# Fitting an antibody to an archaeal acylphosphatase

A histidine on a beta strand sits at the heart of this site, within reach of both antibody chains. Around it, the strands of the target, an archaeal acylphosphatase, present a mix of charged and hydrophobic side chains.

Target sequence: MILCKLIASGRVQGVNYRWFVRRQAVALGIRGYVKNLPDGTVEIVAEAESAEVMQKFKAAIARKAKDWGPLSASGGKGPLSVGQKVGPQVETLQTVHEAENKAPAYSSFEIAR

The starting binder is an antibody Fv: VH: QVQLVQSGAEVKKPGSSVKVSCKASGYTFTSHEINWVRQAPGQGLEWMGRVLLSSGTTDYAEKFKKRVTITADKSTSTAYMELSSLRSEDTAVYYCARIDDPYFAFAYWGQGTLVTVSS VL: EIVLTQSPDFQSVTPKEKVTITCSANSAISEIYWYQQKPDQSPKLWVHGKNKLASGVPSRFSGSGSGTDFTLTINSLEAEDAATYYCHHTQSVPLTFGGGTKVEIK

Here is the predicted structure of the unmutated complex.
Amino acid sequence: MILCKLIASGRVQGVNYRWFVRRQAVALGIRGYVKNLPDGTVEIVAEAESAEVMQKFKAAIARKAKDWGPLSASGGKGPLSVGQKVGPQVETLQTVHEAENKAPAYSSFEIAR
Amino acid sequence: QVQLVQSGAEVKKPGSSVKVSCKASGYTFTSHEINWVRQAPGQGLEWMGRVLLSSGTTDYAEKFKKRVTITADKSTSTAYMELSSLRSEDTAVYYCARIDDPYFAFAYWGQGTLVTVSS
Amino acid sequence: EIVLTQSPDFQSVTPKEKVTITCSANSAISEIYWYQQKPDQSPKLWVHGKNKLASGVPSRFSGSGSGTDFTLTINSLEAEDAATYYCHHTQSVPLTFGGGTKVEIK
């Protein structure tokens, strides 16, 4: 298993980023957790079957300015429309630690407190 | 069994450089990062820097950034720490350490290398 | 940079008495580690994940705390516990240590 500790910086708290990260993790079979830190960053511990899966996960969660807000009744076209919430914006995604663990350490991917 | 075996003690003159080796065994060398920590006589532990062996990324403490170089030789499973422009206050025991999983603590330490800087 | 401040710097304690060592961070951290070091030896991982004892560590040791404030406790001091104890984090670079707490037998 490939294990990483990641720190996401930018507009990553209060914008449903942790829920987005969990969705990407479940889709890719990633185990671990995502947690808000008091300094405004987000901590992600991810356990993947391979380095290829880990790279796909990092790419998916590092995307800039995805406006996931609902389409307005007025039919707005860009990522922003009247009444839409501002989405996550990851300025940096830093790999703080990397390891190859001998056995799975996590059974699921959770939002931790 | 994970082991980190360091090179022997050295006596150096001010202004010179030292290169300490750390040979890893008992695991796949590139699977975990190697950190360097020093301890001056009677003083606390001071983190100097590290190398992430899978990516080759290095990080250095600001205090050492201009004088330290951390490298690794994957073919010999050996990490190196080189400290240049030595001063008397660089007299210390230098340790290499490997993180554990899944907590990323420094679970494995080399035996330490005493570097004495004297005129 | 996360700065870890240990207190006290040094304690001299009668055998069987309780020892309390504190570690305070200047910003919140999710994981804290404790190391024991005896003279002329490498540090040994003692407690990890805040409150998990490393293999072979006696049950008289316990770790506690959260956020910015963490404690290592020895509930009944034994002679072999005389050592210096360090707190440590690996949350972000630089991976700093506390200044150490030396525990001696009175």

All structures and binding effects here are computed rather than measured, and they may be mistaken. HC and LC mark the antibody's heavy and light chains, each numbered sequentially, and residues without either label belong to the target. Each candidate is built on and compared with the template, the best design so far.

## Candidate 1: HC R50K, LC T90H, LC Q91R

HC Arg50, in CDR-H2, hydrogen-bonds to His97 and the Val96 backbone. In CDR-L3, LC Thr90 rests on His97 and bonds to it through its backbone, while LC Gln91 grazes Lys5 and its neighbors.

The modelled interaction gets weaker, and the template stays. No reliable pose emerges, but disturbing both chains' hold on His97 is a plausible cause.

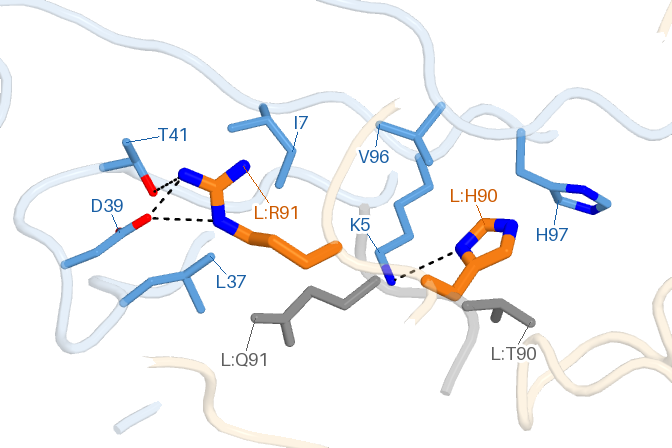
LC Q91R and LC T90H near Lys5, Val96 and His97, with old side chains gray, new ones orange and target residues blue. Each close-up shows one of several predicted models, with close polar atoms joined by dashes; only those that persist from model to model count as bonds in the text.

## Candidate 2: HC S31L, HC P102R

HC Ser31, in CDR-H1, makes a backbone-to-backbone hydrogen bond with Glu100. HC Pro102, in CDR-H3, lies against Ala105.

This pair comes out far behind in the prediction and is dropped. Its placement is too uncertain to read, though losing a rigid proline may loosen the loop.

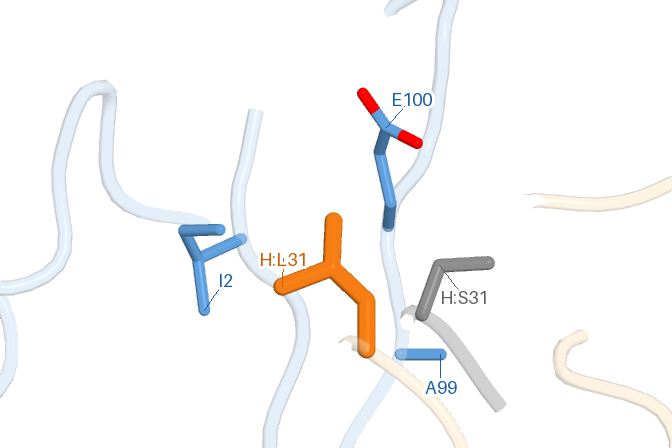
HC S31L beside Ile2, Ala99 and Glu100.

## Candidate 3: HC E33N, HC D101S, HC F104L

HC Glu33, in CDR-H1, lies against His97 and hydrogen-bonds to it. In CDR-H3, HC Asp101 touches Asn101, and HC Phe104 covers Leu3, Lys5 and His97.

The predicted effect is strongly negative, so none is kept. There is no dependable pose, but leucine probably covers that patch less well than a flat aromatic ring.

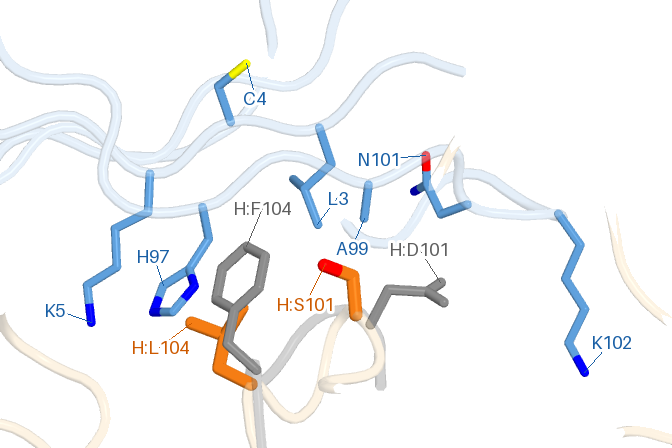
HC F104L and HC D101S, laid onto the earlier design's pose, near Leu3, Lys5, His97 and Asn101.

## Candidate 4: HC F104A, LC Q91E, LC L95S

HC Phe104 sits on the Leu3, Lys5 and His97 patch. In CDR-L3, LC Gln91 skims Lys5 and Glu43, among others, and LC Leu95 just reaches His97.

The candidate is far inferior by the score and is set aside. Its binding mode is unresolved, although alanine and serine would likely leave a hollow around His97.

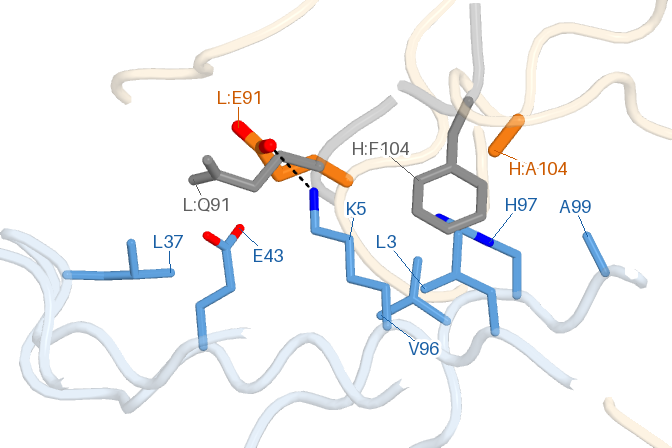
HC F104A and LC Q91E with Leu3, Lys5, Glu43 and His97.

## Candidate 5: HC E33Y, LC Q91N

HC Glu33 hydrogen-bonds to His97, whereas LC Gln91 makes only glancing contacts.

These replacements are expected to hurt badly, and the template is unchanged. No trustworthy pose explains why, but tyrosine may be too bulky at HC position 33.

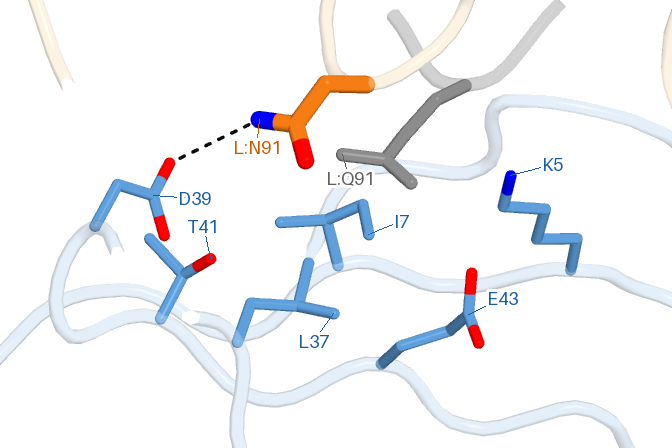
LC Q91N near Lys5, Ile7, Leu37 and Glu43.

## Candidate 6: HC L52V, HC S55R, LC S30N

In CDR-H2, HC Leu52 brushes Thr95, Val96 and Glu98, and HC Ser55 brushes Glu98. LC Ser30, in CDR-L1, hydrogen-bonds to Glu43.

The prediction puts this candidate behind, and it goes no further. An arginine near Glu98 looks attractive on paper, but without a settled pose the cause of the loss stays open.

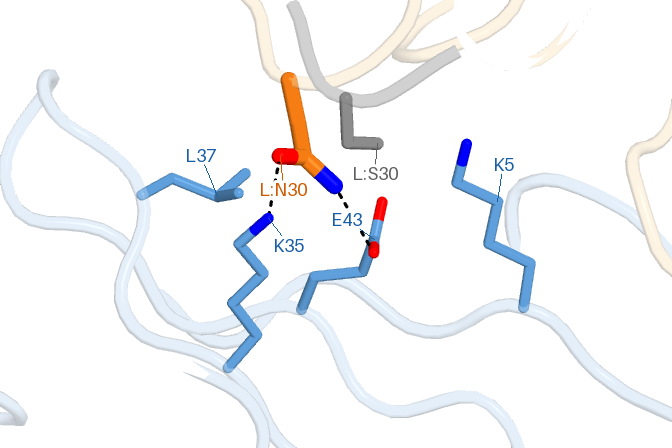
LC S30N beside Lys35, Leu37 and Glu43.

## Candidate 7: HC D101G, HC F104W, LC S30K

HC Asp101 leans on Asn101, HC Phe104 on Leu3, Lys5 and His97, and LC Ser30 bonds to Glu43.

The modelled interaction gets stronger, making this the new template. HC Trp104 keeps the old contacts and extends to Cys4, Glu98 and Ala99, while HC Gly101 hardly touches the target. LC Lys30 forms a salt bridge with Glu43 and a hydrogen bond to Tyr33, despite lying near the positive Lys35.

Elsewhere, HC Thr28 and HC His32 gain bonds to Glu100, and the backbone bond of HC Ser31 moves to Ala99. HC Arg50 loses its His97 bond, and LC Ala28 leaves Pro38. The broader ring and the charge pair probably outweigh these losses, though no replacement is isolated.

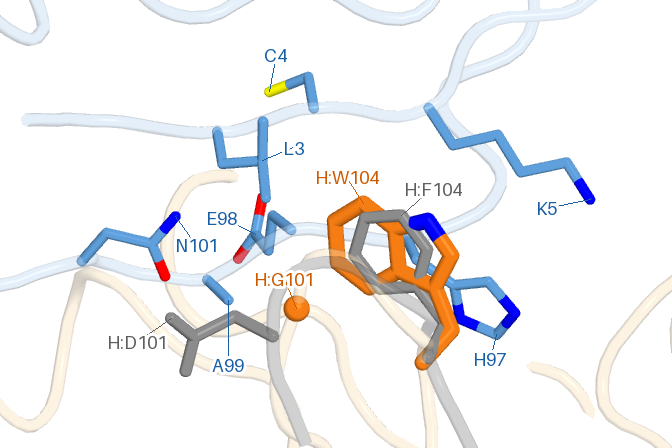
HC F104W and HC D101G with Leu3, Cys4, Lys5, His97 and Ala99.

## Candidate 8: HC S31Q, LC A28Y

HC Ser31 now bonds to the Ala99 backbone and touches Glu100. LC Ala28, in CDR-L1, has no lasting contact.

The prediction is essentially level, so the template stands. HC Gln31 adds contact with Ile2, and LC Tyr28 reaches Pro38. Extra contact at the rim apparently adds little here.

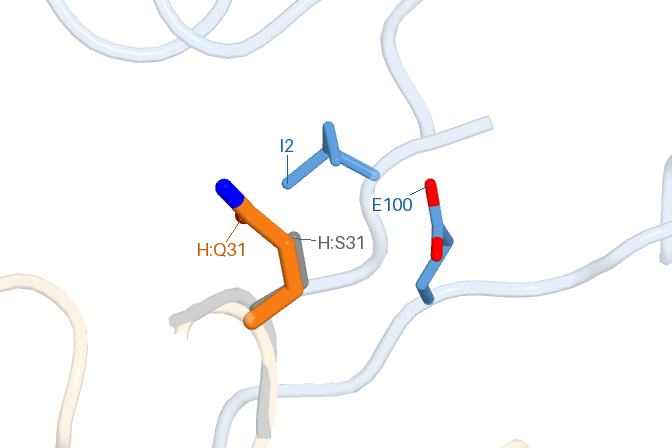
HC S31Q next to Ile2 and Glu100.

## Candidate 9: HC S31Q, LC A28Y, LC T90D

The same pair returns with a replacement at LC Thr90, whose backbone hydrogen-bonds to His97.

This combination is superior by the score and becomes the template. LC Asp90 makes a salt bridge and a backbone hydrogen bond with Lys5, and its contacts with His97 include another hydrogen bond. LC Tyr28 spreads across Leu37, Pro38 and Asp39, HC Gln31 pairs with the Glu100 backbone, and LC Val93 bonds to Gln94. HC Trp104 gives up Glu98 and Ala99.

Only LC T90D separates this from candidate 8, so it earns the credit in this background, probably because its negative charge complements Lys5.

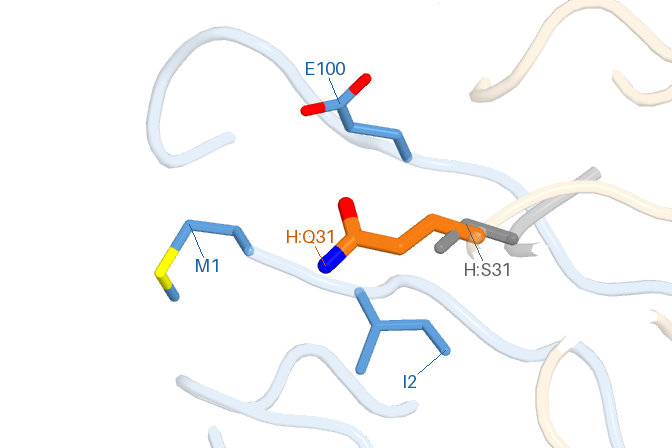
HC S31Q with Met1, Ile2 and Glu100.

## Candidate 10: HC E33G, HC R50K

In this template, HC Glu33 hydrogen-bonds to His97 and the Glu98 backbone. HC Arg50 bonds to the backbones of Thr95 and Val96.

The predicted effect is positive, and both replacements are carried forward. HC Gly33 only skims Glu98. HC Lys50 keeps the Thr95 bond and rests on Val96, while HC Ser55 gains backbone and side-chain bonds to Glu98.

Smaller residues may let CDR-H2 settle around Glu98, though their shares cannot be separated. HC R50K also appears in candidate 1, so a replacement's company matters.

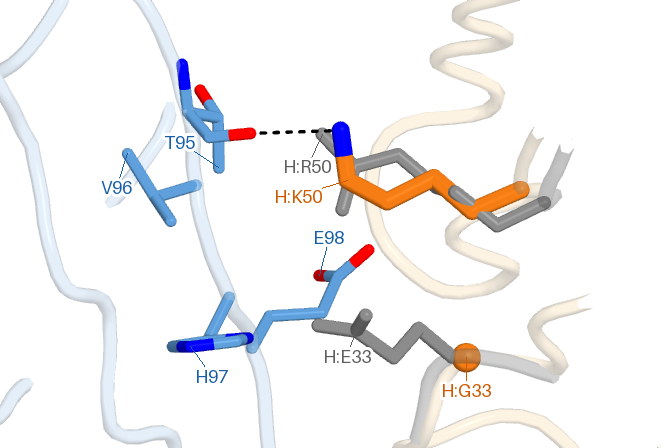
HC R50K and HC E33G along Thr95, Val96, His97 and Glu98.

## Candidate 11: HC W104F, LC K30S, LC Q91Y

HC Trp104 covers Leu3, Cys4, Lys5 and His97, and LC Lys30 pairs with Glu43 and Tyr33. LC Gln91 lightly touches Leu37, Asp39 and nearby residues.

The modelled interaction gets much weaker, and the template holds. HC Phe104 retains the patch and adds Val45, but LC Ser30 offers only a hydrogen bond to Glu43. LC Tyr91 engages Leu37 and Asp39 as LC Tyr28 loses them. The missing salt bridge and competition between the tyrosines are plausible costs.

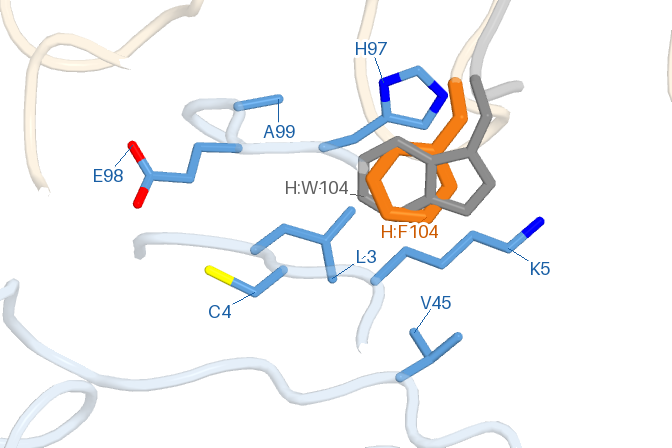
HC W104F against Leu3, Cys4, Lys5, Val45 and His97.

## Candidate 12: HC H32R, HC G33F

HC His32 lies on Ala99 and Glu100 and bonds to the Glu100 backbone. Its neighbor HC Gly33 scarcely meets Glu98.

By the score, this pair is much inferior and is discarded. HC Phe33 touches Thr95, His97 and Glu98, but HC Arg32 keeps only Ala99, and the bonds from HC Thr28 and HC Gln31 to Glu100 vanish. The added bulk seems to push CDR-H1 off the strand.

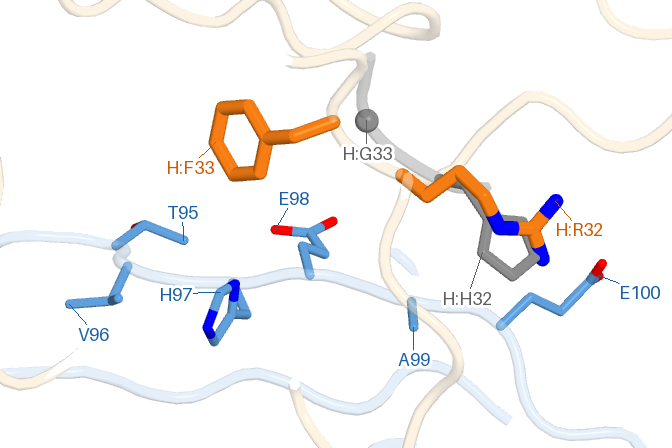
HC H32R and HC G33F along the strand from Thr95 to Glu100.

## Candidate 13: HC T28I, HC L53P, HC G101H

HC Thr28 hydrogen-bonds to Glu100, the HC Leu53 backbone bonds to Glu98, and HC Gly101 grazes Leu3 and Ala99.

The candidate falls far behind in the prediction and is not adopted. HC Ile28 touches Lys102 and HC His101 meets Leu3, but HC Pro53 makes no stable contact, and HC His32 loses Ala99 and Glu100. Isoleucine lacks a hydroxyl and proline a backbone NH, so lost hydrogen-bond donors are a likely cause.

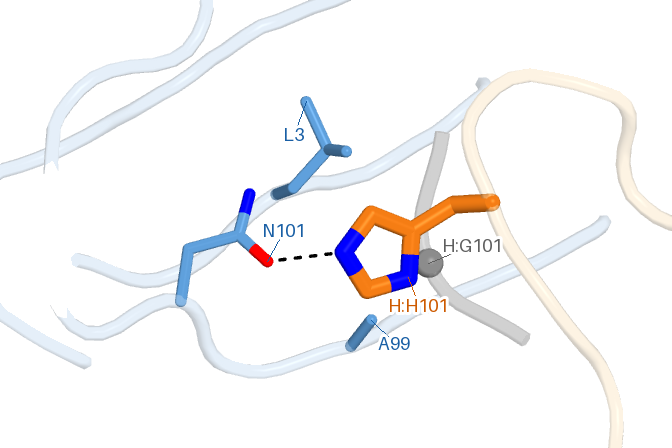
HC G101H near Leu3, Ala99 and Asn101.

## Candidate 14: LC K30V, LC V93L

LC Lys30 holds Glu43 and Tyr33. LC Val93, in CDR-L3, rests on Gln94 and bonds to it through its backbone.

The pair is expected to hurt, leaving the template in place. LC Leu93 keeps Gln94 and adds Val96, but LC Val30 merely brushes Lys35 and Leu37, and HC Ser55 loses its Glu98 bonds. As in candidate 11, pairing with Glu43 appears to matter more than relieving repulsion from Lys35.

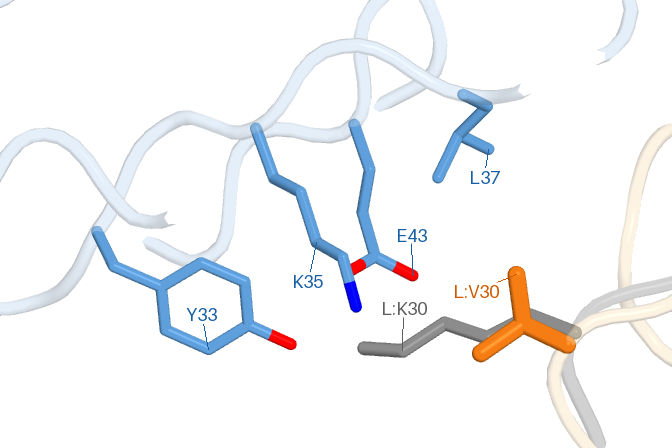
LC K30V among Tyr33, Lys35, Leu37 and Glu43.

## Candidate 15: HC G101D, LC D90W, LC L95I

HC Gly101 sits loosely by Leu3 and Ala99, and LC Leu95 by Val96 and His97. LC Asp90 links Lys5 and His97.

The predicted effect is sharply negative, and the template remains. No clear pose results, but tryptophan cannot form the Lys5 salt bridge and may crowd the interface.

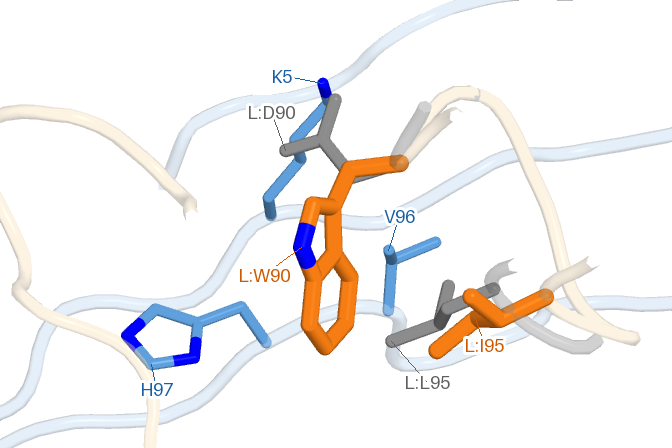
LC D90W and LC L95I beside Lys5, Val96 and His97.

## What the predictions favor

Candidate 10 is the best design, far ahead of the start in the prediction and with a confidently modelled interface. It carries HC S31Q, E33G, R50K, D101G and F104W, plus LC A28Y, S30K and T90D.

Final sequence: VH: QVQLVQSGAEVKKPGSSVKVSCKASGYTFTQHGINWVRQAPGQGLEWMGKVLLSSGTTDYAEKFKKRVTITADKSTSTAYMELSSLRSEDTAVYYCARIDGPYWAFAYWGQGTLVTVSS VL: EIVLTQSPDFQSVTPKEKVTITCSANSYIKEIYWYQQKPDQSPKLWVHGKNKLASGVPSRFSGSGSGTDFTLTINSLEAEDAATYYCHHDQSVPLTFGGGTKVEIK

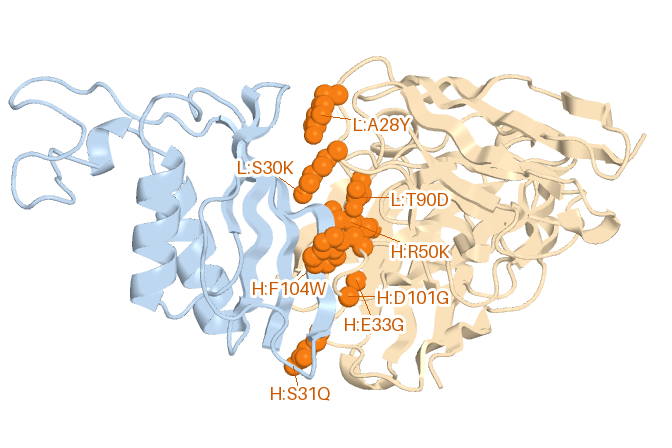
The final complex, with the target pale blue, the binder pale orange and side chains that differ from the start as orange spheres.

The predictions favor a broad aromatic ring at HC 104, over Leu3, Cys4, Lys5 and His97. They also favor complementary charges: aspartate at LC 90 for Lys5, the best-isolated gain, and lysine at LC 30 for Glu43.

Along the strand from Thr95 to Glu100, they favor hydrogen bonding: HC Lys50 to Thr95, HC Leu53, Ser54 and Ser55 to Glu98, and HC Thr28, Gln31 and His32 to Glu100. Glycines at HC 33 and 101 seem to leave room for this fit.

Most evidence comes from grouped replacements, but it argues against bulk at those glycines, a smaller residue at HC 104, and giving up either salt bridge or the bonds to Glu98 and Glu100 for extra packing.